Swapping residues in an antibody Fv against a bacterial four helix bundle protein

The target was a bacterial four helix bundle protein with this sequence: MKEKAFDLESRLITFAVRIIRTAEALPRTPTGNHIRNQLLRCGTSPAPNYAEAQSAESRADFSHKLKIVLKELRETRVWLLMIQQTGLIKPVNSLDALVHETNELTAIFVASLKTTTKGRT

The starting antibody's heavy (HC) and light (LC) variable domains, each numbered sequentially, were: VH: DVQLVESGGGLVQPGGSRKLSCAASGFTFSKSKMHWVRQAPEMGLEWVAYISPGGTTKYYGDTVKGRFTISRDNPKNTLFLQMTSLRSEDTAMYYCARERTRGDIDTQPLDYWGQGTSVTVSS VL: NIMLTQSPSSLAVSAGERVTMSCKSTQSLKGSIDDKYYLAWYQQKPGQSPKLLIYWASNRYSGVPDRFTGSGSGTDFTLTINSVQPEDLAVYYCHQSYDLHTFGGGTKLEIK

Predicted complex (target, then binder):
């Protein structure tokens, strides 16, 4: 198992912790509850899906897990932007680094999928 | 060492335009939240603008909204403030400031400030 | 809009004296995520840029002498200098970052 894969899994766990903290800070209203549930689902799933991909028994299974990770990261970004634009979390710019990290992680998985679909690893 | 160096100030006529620059070094500029803050002569501090690390989120103070545009060039480690429709009340020292970061958690204080560049709007 | 009111606007004290200055906000500065108060204090010496002293109401920034203490919660905040030194001659500003950004009007400290 490569040291790089452990570093990325740890990074995704840290990301998930930041998502959990953000979700818990949302107001206890119907709107806040809806967004909390959606953000928790999509923002915490990249870590376990990537961890499962490290144990994939085929290239197709590995690629499928990475596509799930990518889908969830793209959705997470949109939920975070909705939270910012509605002012549900203050200070509003406190989420800017989390949005930025979401974009960086997305780019990593785009690149990983390109490598996986083009050749052997 | 962290450094922030502002430039582009000077004398400008009312209604005119001016673009300020801030050269950053000694930290990862592309991961930092950046601000402009101004101080009129013998007056207090006034926050002007904010830009996110990726440049996609921007906020402005009410007195400059619609007239000023903050931007950044991350490959060149440079922050900008485009000012238009300048008024006499825009006369101030303009500071570039970095928002503190620590680990993976954002903070809100402005922990490094440049020396400032002076803008005078006078007819 | 959040307004910050600093008092007094100026004061003069002798070296070694204890100084207290106030910053009051029109609304609570308690953050949603971490329950911190998004209030900072800056020192601006004559002819210089501002320097960060205190963040999150009570946390001393690295390198700031122990004589500087921030306190308060909700809407009421205080900066205390326990034993004023000659080099503390400055204007002190509070700053909120809870909803965009606002600075107080400043408190000018002079040393007799």
């Amino acid at each position: 198992m490569k040291e790089k894969a452990f570093d990325l899994e740890s990074r995704l766990i840290t990301f998930a912790v930041r998502i959990i903290r953000t979700a818990e800070a949302l107001p206890r209203t119907p709107t806040g509850n809806h967004i909390r549930n959606q953000l928790l689902r999509c923002g915490t799933s990249p870590a376990p899906n990537y961890a499962e991909a490290q144990s994939a028994e085929s290239r197709a299974d590995f690629s499928h897990k990475l596509k799930i990770v990518l889908k969830e990261l793209r959705e997470t970004r949109v939920w975070l932007l909705m939270i910012q634009q509605t002012g549900l979390i203050k200070p509003v710019n406190s989420l800017d680094a989390l949005v930025h990290e979401t974009n960086e992680l997305t780019a990593i998985f785009v690149a990983s999928l390109k490598t996986t679909t083009k050749g052997r690893t | 060492d962290v450094q922030l160096v502002e430039s582009g100030g000077g004398l400008v006529q009312p209604g005119g335009s001016r673009k300020l620059s801030c050269a950053a070094s000694g930290f990862t500029f592309s991961k930092s939240k950046m601000h402009w803050v101004r101080q009129a002569p013998e007056m207090g501090l006034e926050w002007v603008a904010y830009i996110s690390p990726g440049g996609t989120t921007k906020y402005y103070g009410d007195t400059v909204k619609g007239r000023f545009t903050i931007s950044r060039d991350n490959p060149k480690n440079t922050l900008f403030l485009q000012m238009t429709s300048l008024r006499s009340e825009d006369t101030a020292m303009y500071y570039c400031a970095r928002e503190r970061t620590r680990g993976d958690i954002d903070t809100q204080p402005l922990d490094y400030w440049g020396q400032g560049t002076s803008v005078t709007v006078s007819s | 809009n959040i307004m910050l009111t600093q008092s007094p606007s100026s004061l003069a004290v002798s070296a070694g004296e204890r100084v207290t200055m106030s910053c009051k906000s029109t609304q609570s500065l308690k953050g949603s995520i971490d329950d911190k108060y998004y209030l900072a204090w800056y020192q601006q010496k004559p002819g210089q840029s501002p320097k960060l002293l205190i963040y999150w109401a009570s946390n001393r920034y690295s390198g700031v002498p122990d004589r500087f203490t921030g306190s308060g919660s909700g809407t009421d905040f205080t900066l205390t200098i326990n034993s004023v030194q000659p080099e503390d001659l400055a204007v002190y500003y509070c700053h909120q970052s809870y909803d965009l950004h606002t600075f107080g009007g400043g408190t000018k400290l002079e040393i007799k």

All structures and outcomes here were inferred from computed predictions rather than measured.

The first step combined HC K31R, HC Q108R and LC S32L, and predicted affinity was far lower. LC Ser32, in CDR-L1, had rested against target Ile89 and Lys90 and hydrogen bonded to the Lys90 backbone. HC Lys31 had only grazed target Glu104, and HC Gln108 had no lasting contact. The variant could not be placed reliably on the target. Losing the small polar serine was a plausible cause, but no swap was tested alone.

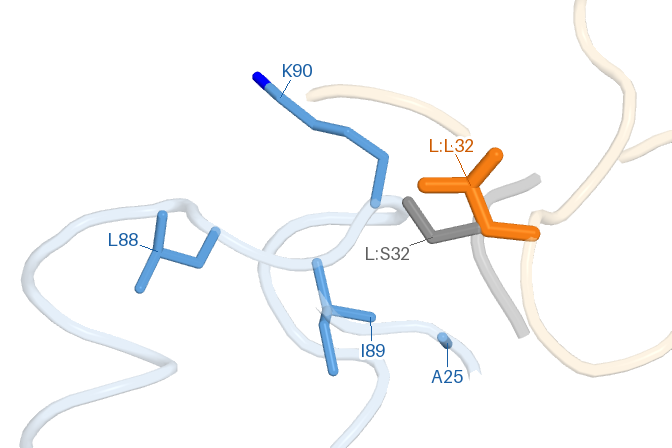
LC S32L is shown near target Ile89 and Lys90, with the old side chain gray, the new one orange and target residues blue. In every panel, a dashed line is a polar contact in that particular model; the text counts only contacts that most of the models share.

The HC P53A variant's modelled grip was tighter than before, and it became the template. The CDR-H2 proline had brushed target Asp96 and His100, whereas alanine made no consistent contact. Packing elsewhere against target Arg18, Ala25 and Asp96 also disappeared, so the contacts did not explain the gain.

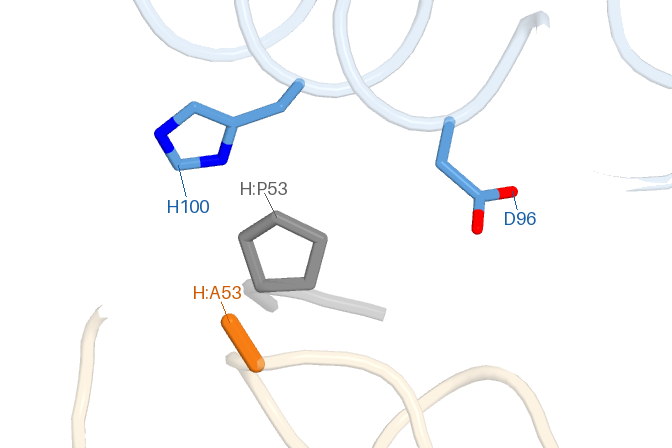
HC P53A is shown with target Asp96 and His100.

With LC Y98D engineered in, the antibody was predicted to be a looser partner. The CDR-L3 tyrosine had lain against target Lys90, while aspartate made only a backbone-to-backbone hydrogen bond with target Val92. That bond probably could not replace an aromatic ring's cover over the lysine's long hydrocarbon stem.

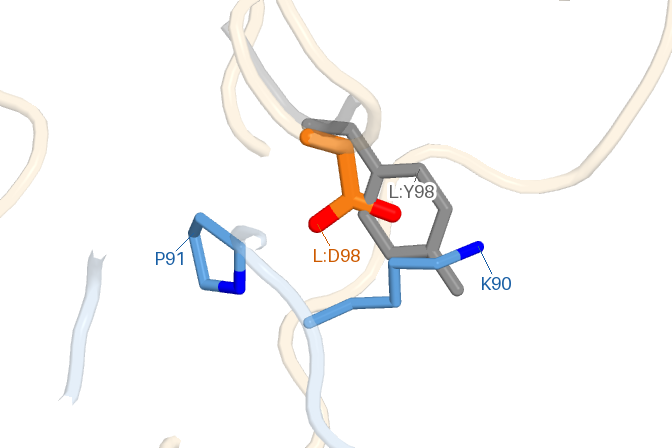
LC Y98D is shown with target Lys90 and Pro91.

The computed affinity conferred by HC Y59F, LC Y38T and LC L100F together trailed the template's. Each position kept its contact: HC 59 against target Val92, LC 38 against target Pro91, and LC 100 just reaching Val92. HC Lys33 even gained packing on target Asp96. Threonine may have covered the proline less well than tyrosine, but the contacts singled out no culprit.

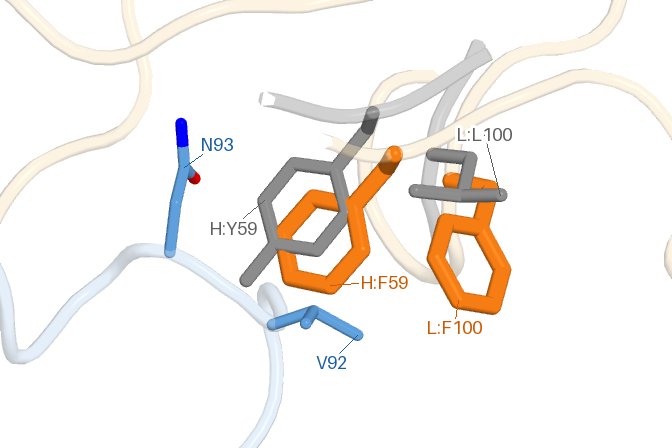
HC Y59F and LC L100F are shown with target Val92 and Asn93.

LC D99L, placed in the template, shifted predicted binding very unfavorably. The CDR-L3 aspartate had packed against target Lys90 and formed a salt bridge with it, whereas leucine merely skimmed target Lys90 and Val92. A hydrocarbon side chain cannot balance a positive charge, so the lost salt bridge was the likely reason.

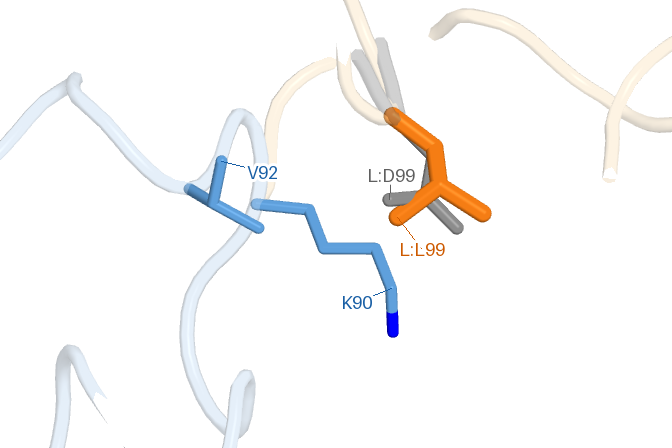
LC D99L is shown with target Lys90 and Val92.

Carrying LC G31R, the antibody was modelled to bind far more loosely. The CDR-L1 glycine had sat at the fringe of target Lys90 and Pro91, and with arginine no dependable binding arrangement emerged. A bulky positive group beside the lysine may have been unwelcome, or the loop may have needed glycine's backbone freedom.

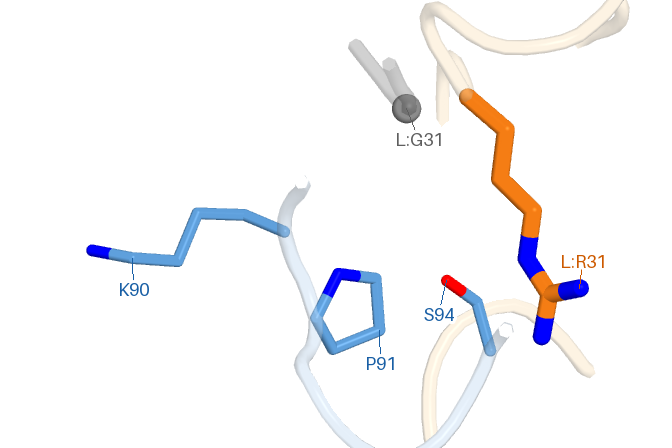
LC G31R is shown with target Lys90, Pro91 and Ser94.

Once LC I33S was in the sequence, expected affinity was lower. Isoleucine had nestled against target Ile89 and Ser94, while serine only grazed target Ala25. LC Tyr98 gained a backbone hydrogen bond to target Val92, but LC Asp99 lost its packing against target Lys90. This CDR-L1 position appeared to need hydrophobic bulk.

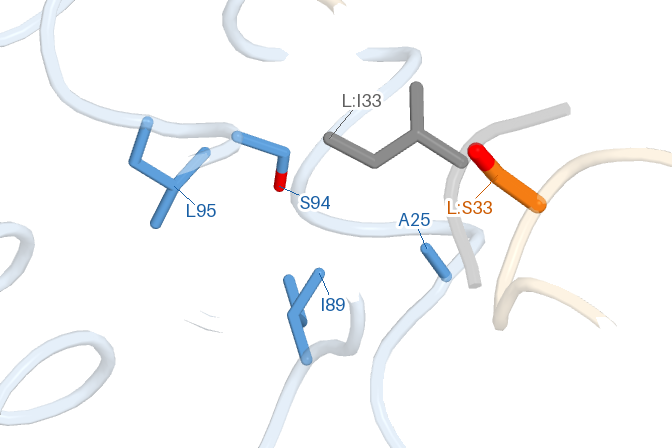
LC I33S is shown with target Ala25, Ile89, Ser94 and Leu95.

The LC S32D variant's predicted grip was tighter than before, and the swap joined HC P53A in the template. Aspartate kept serine's contact with target Ile89 and both hydrogen bonds to the target Lys90 backbone, and added packing against that lysine. LC Ile33 also reached target Thr22 and Leu95, and LC Tyr98 reached target Pro91. A short acidic side chain near the lysine plausibly helped seat the loop.

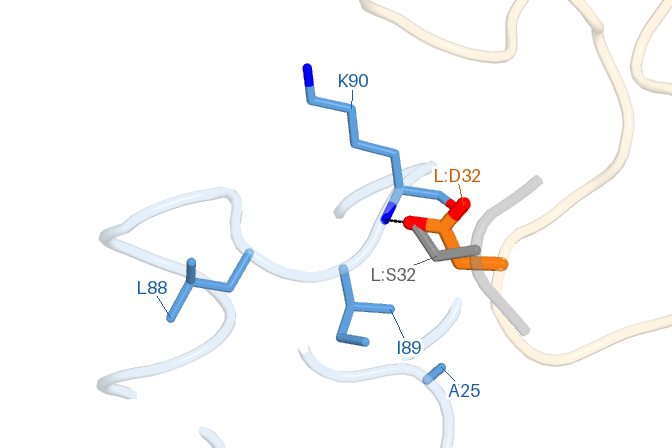
LC S32D is shown with target Leu88, Ile89 and Lys90.

With LC D32Q built in, the target was expected to find the antibody a looser partner. Glutamine preserved the packing against target Ile89 and Lys90 and both hydrogen bonds, so contacts alone did not account for the drop. Aspartate's charge or shorter reach may have mattered.

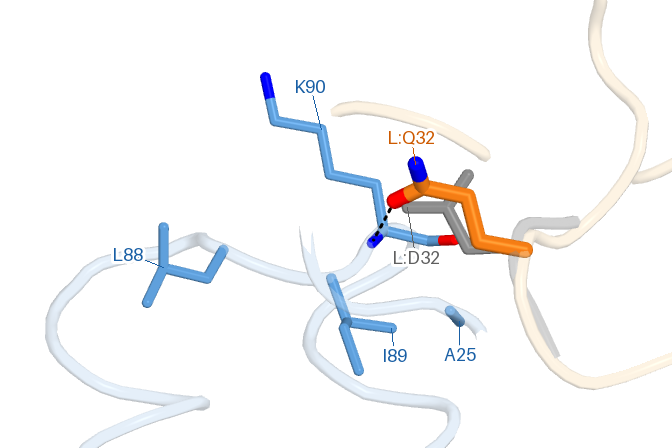
LC D32Q is shown with target Leu88, Ile89 and Lys90.

The predicted affinity conferred by HC Q108N roughly equalled the template's, and the swap was not kept at this step. The CDR-H3 glutamine had no stable partner, while asparagine hydrogen bonded to target Asn93. A new hydrogen bond can yield little, because both groups must give up bonds to water.

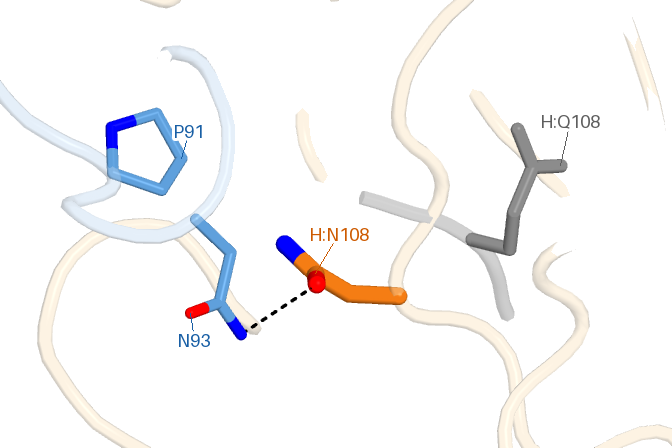
HC Q108N is shown with target Pro91 and Asn93.

HC G54D, placed in the template, left modelled binding about where it was and was set aside. Neither glycine nor aspartate at this CDR-H2 position held any contact with the target, so the added charge presumably had nothing to act on.

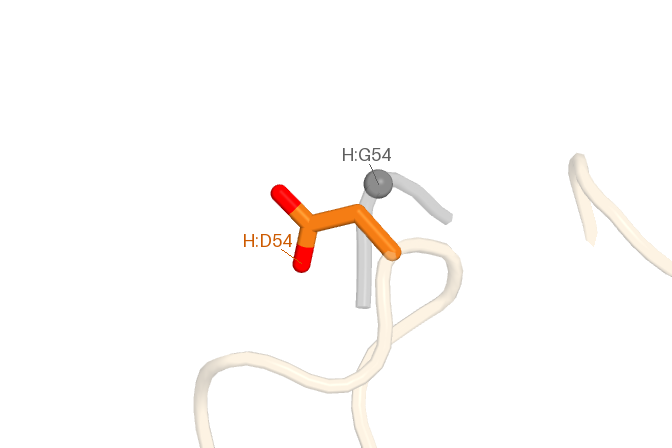
HC G54D is shown with no target residue near enough to draw.

With HC R100H, HC Q108N and LC I33L together, the antibody was predicted to bind more tightly, and all three entered the template. HC 100 made no sustained contact before or after, and HC Asn108 again bonded to target Asn93. LC Leu33 kept isoleucine's packing against target Ile89, Ser94 and Leu95, though not Thr22. Meanwhile HC Asp106 lost its packing against target Asn93 and Ser94 and its hydrogen bond to the target Asp96 backbone. HC Q108N alone had been neutral, so the other swaps or the combination probably mattered, but none could be credited individually.

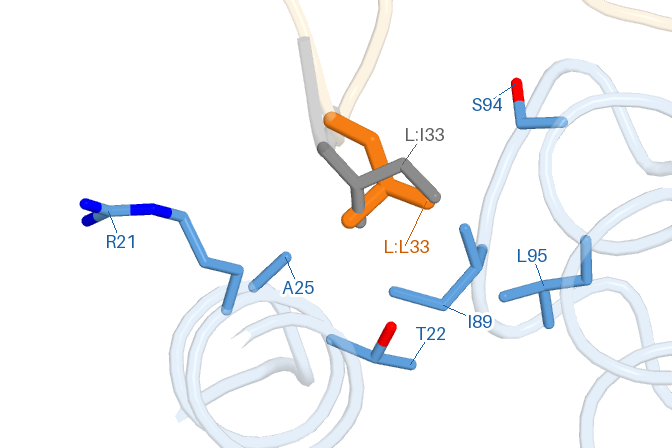
LC I33L is shown with target Thr22, Ile89, Ser94 and Leu95.

Once HC D106S was in the sequence, computed affinity was essentially unchanged, and the template stayed as it was. The CDR-H3 aspartate had sat near the like charge of target Asp96, while serine lightly touched target Asn93. Any repulsion removed was perhaps weak, as is common where water screens charges.

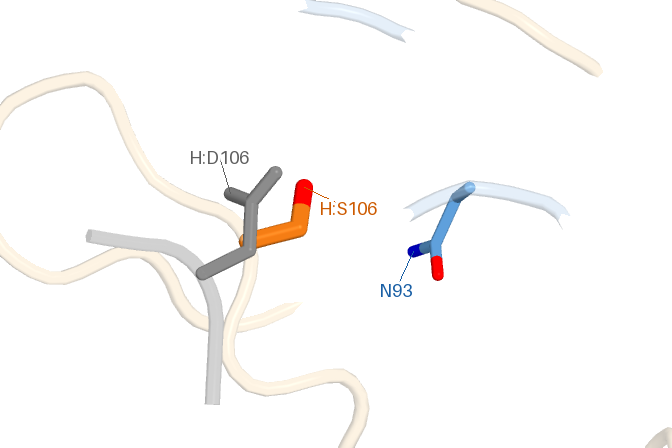
HC D106S is shown with target Asn93.

The LC G31P variant's modelled grip was far looser than before. Proline packed against target Pro91, where glycine had only brushed it and Lys90, so lost contact was not the explanation. That both arginine and proline fared so badly suggested the loop needed glycine's small size or flexibility.

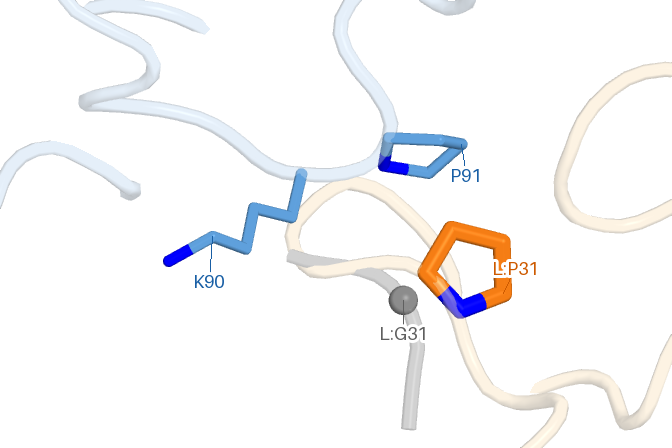
LC G31P is shown with target Lys90 and Pro91.

The best design overall carried HC P53A, HC R100H, HC Q108N, LC S32D and LC I33L. It was predicted to bind far better than the start, through a confidently modelled interface, and its sequences were: VH: DVQLVESGGGLVQPGGSRKLSCAASGFTFSKSKMHWVRQAPEMGLEWVAYISAGGTTKYYGDTVKGRFTISRDNPKNTLFLQMTSLRSEDTAMYYCAREHTRGDIDTNPLDYWGQGTSVTVSS VL: NIMLTQSPSSLAVSAGERVTMSCKSTQSLKGDLDDKYYLAWYQQKPGQSPKLLIYWASNRYSGVPDRFTGSGSGTDFTLTINSVQPEDLAVYYCHQSYDLHTFGGGTKLEIK

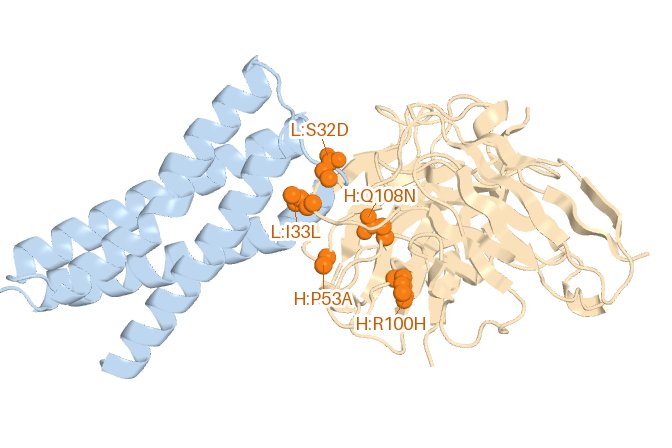
The whole final complex is shown with the target pale blue, the antibody pale orange and side chains differing from the start as orange spheres.

The predictions favored a binder that gripped the target's Ile89 to Pro91 loop and the helix after it. Around target Lys90, they preferred aspartate at LC 99 for the salt bridge, aspartate at LC 32 along the backbone, and tyrosine at LC 98 for packing. They favored a bulky hydrophobic residue at LC 33 against target Ile89, Ser94 and Leu95, with glycine at LC 31. LC Tyr38 covered target Pro91, HC Tyr59 covered target Val92, and HC Lys33 formed a salt bridge with target Asp96, though none was tested alone. Single swaps at HC 54, 106 and 108 mattered little, while alanine was preferred to proline at HC 53. The changes to avoid, by these predictions, were replacing LC Gly31, removing either acid beside target Lys90, and trading the large packing side chains at LC 33 or LC 98 for small polar ones.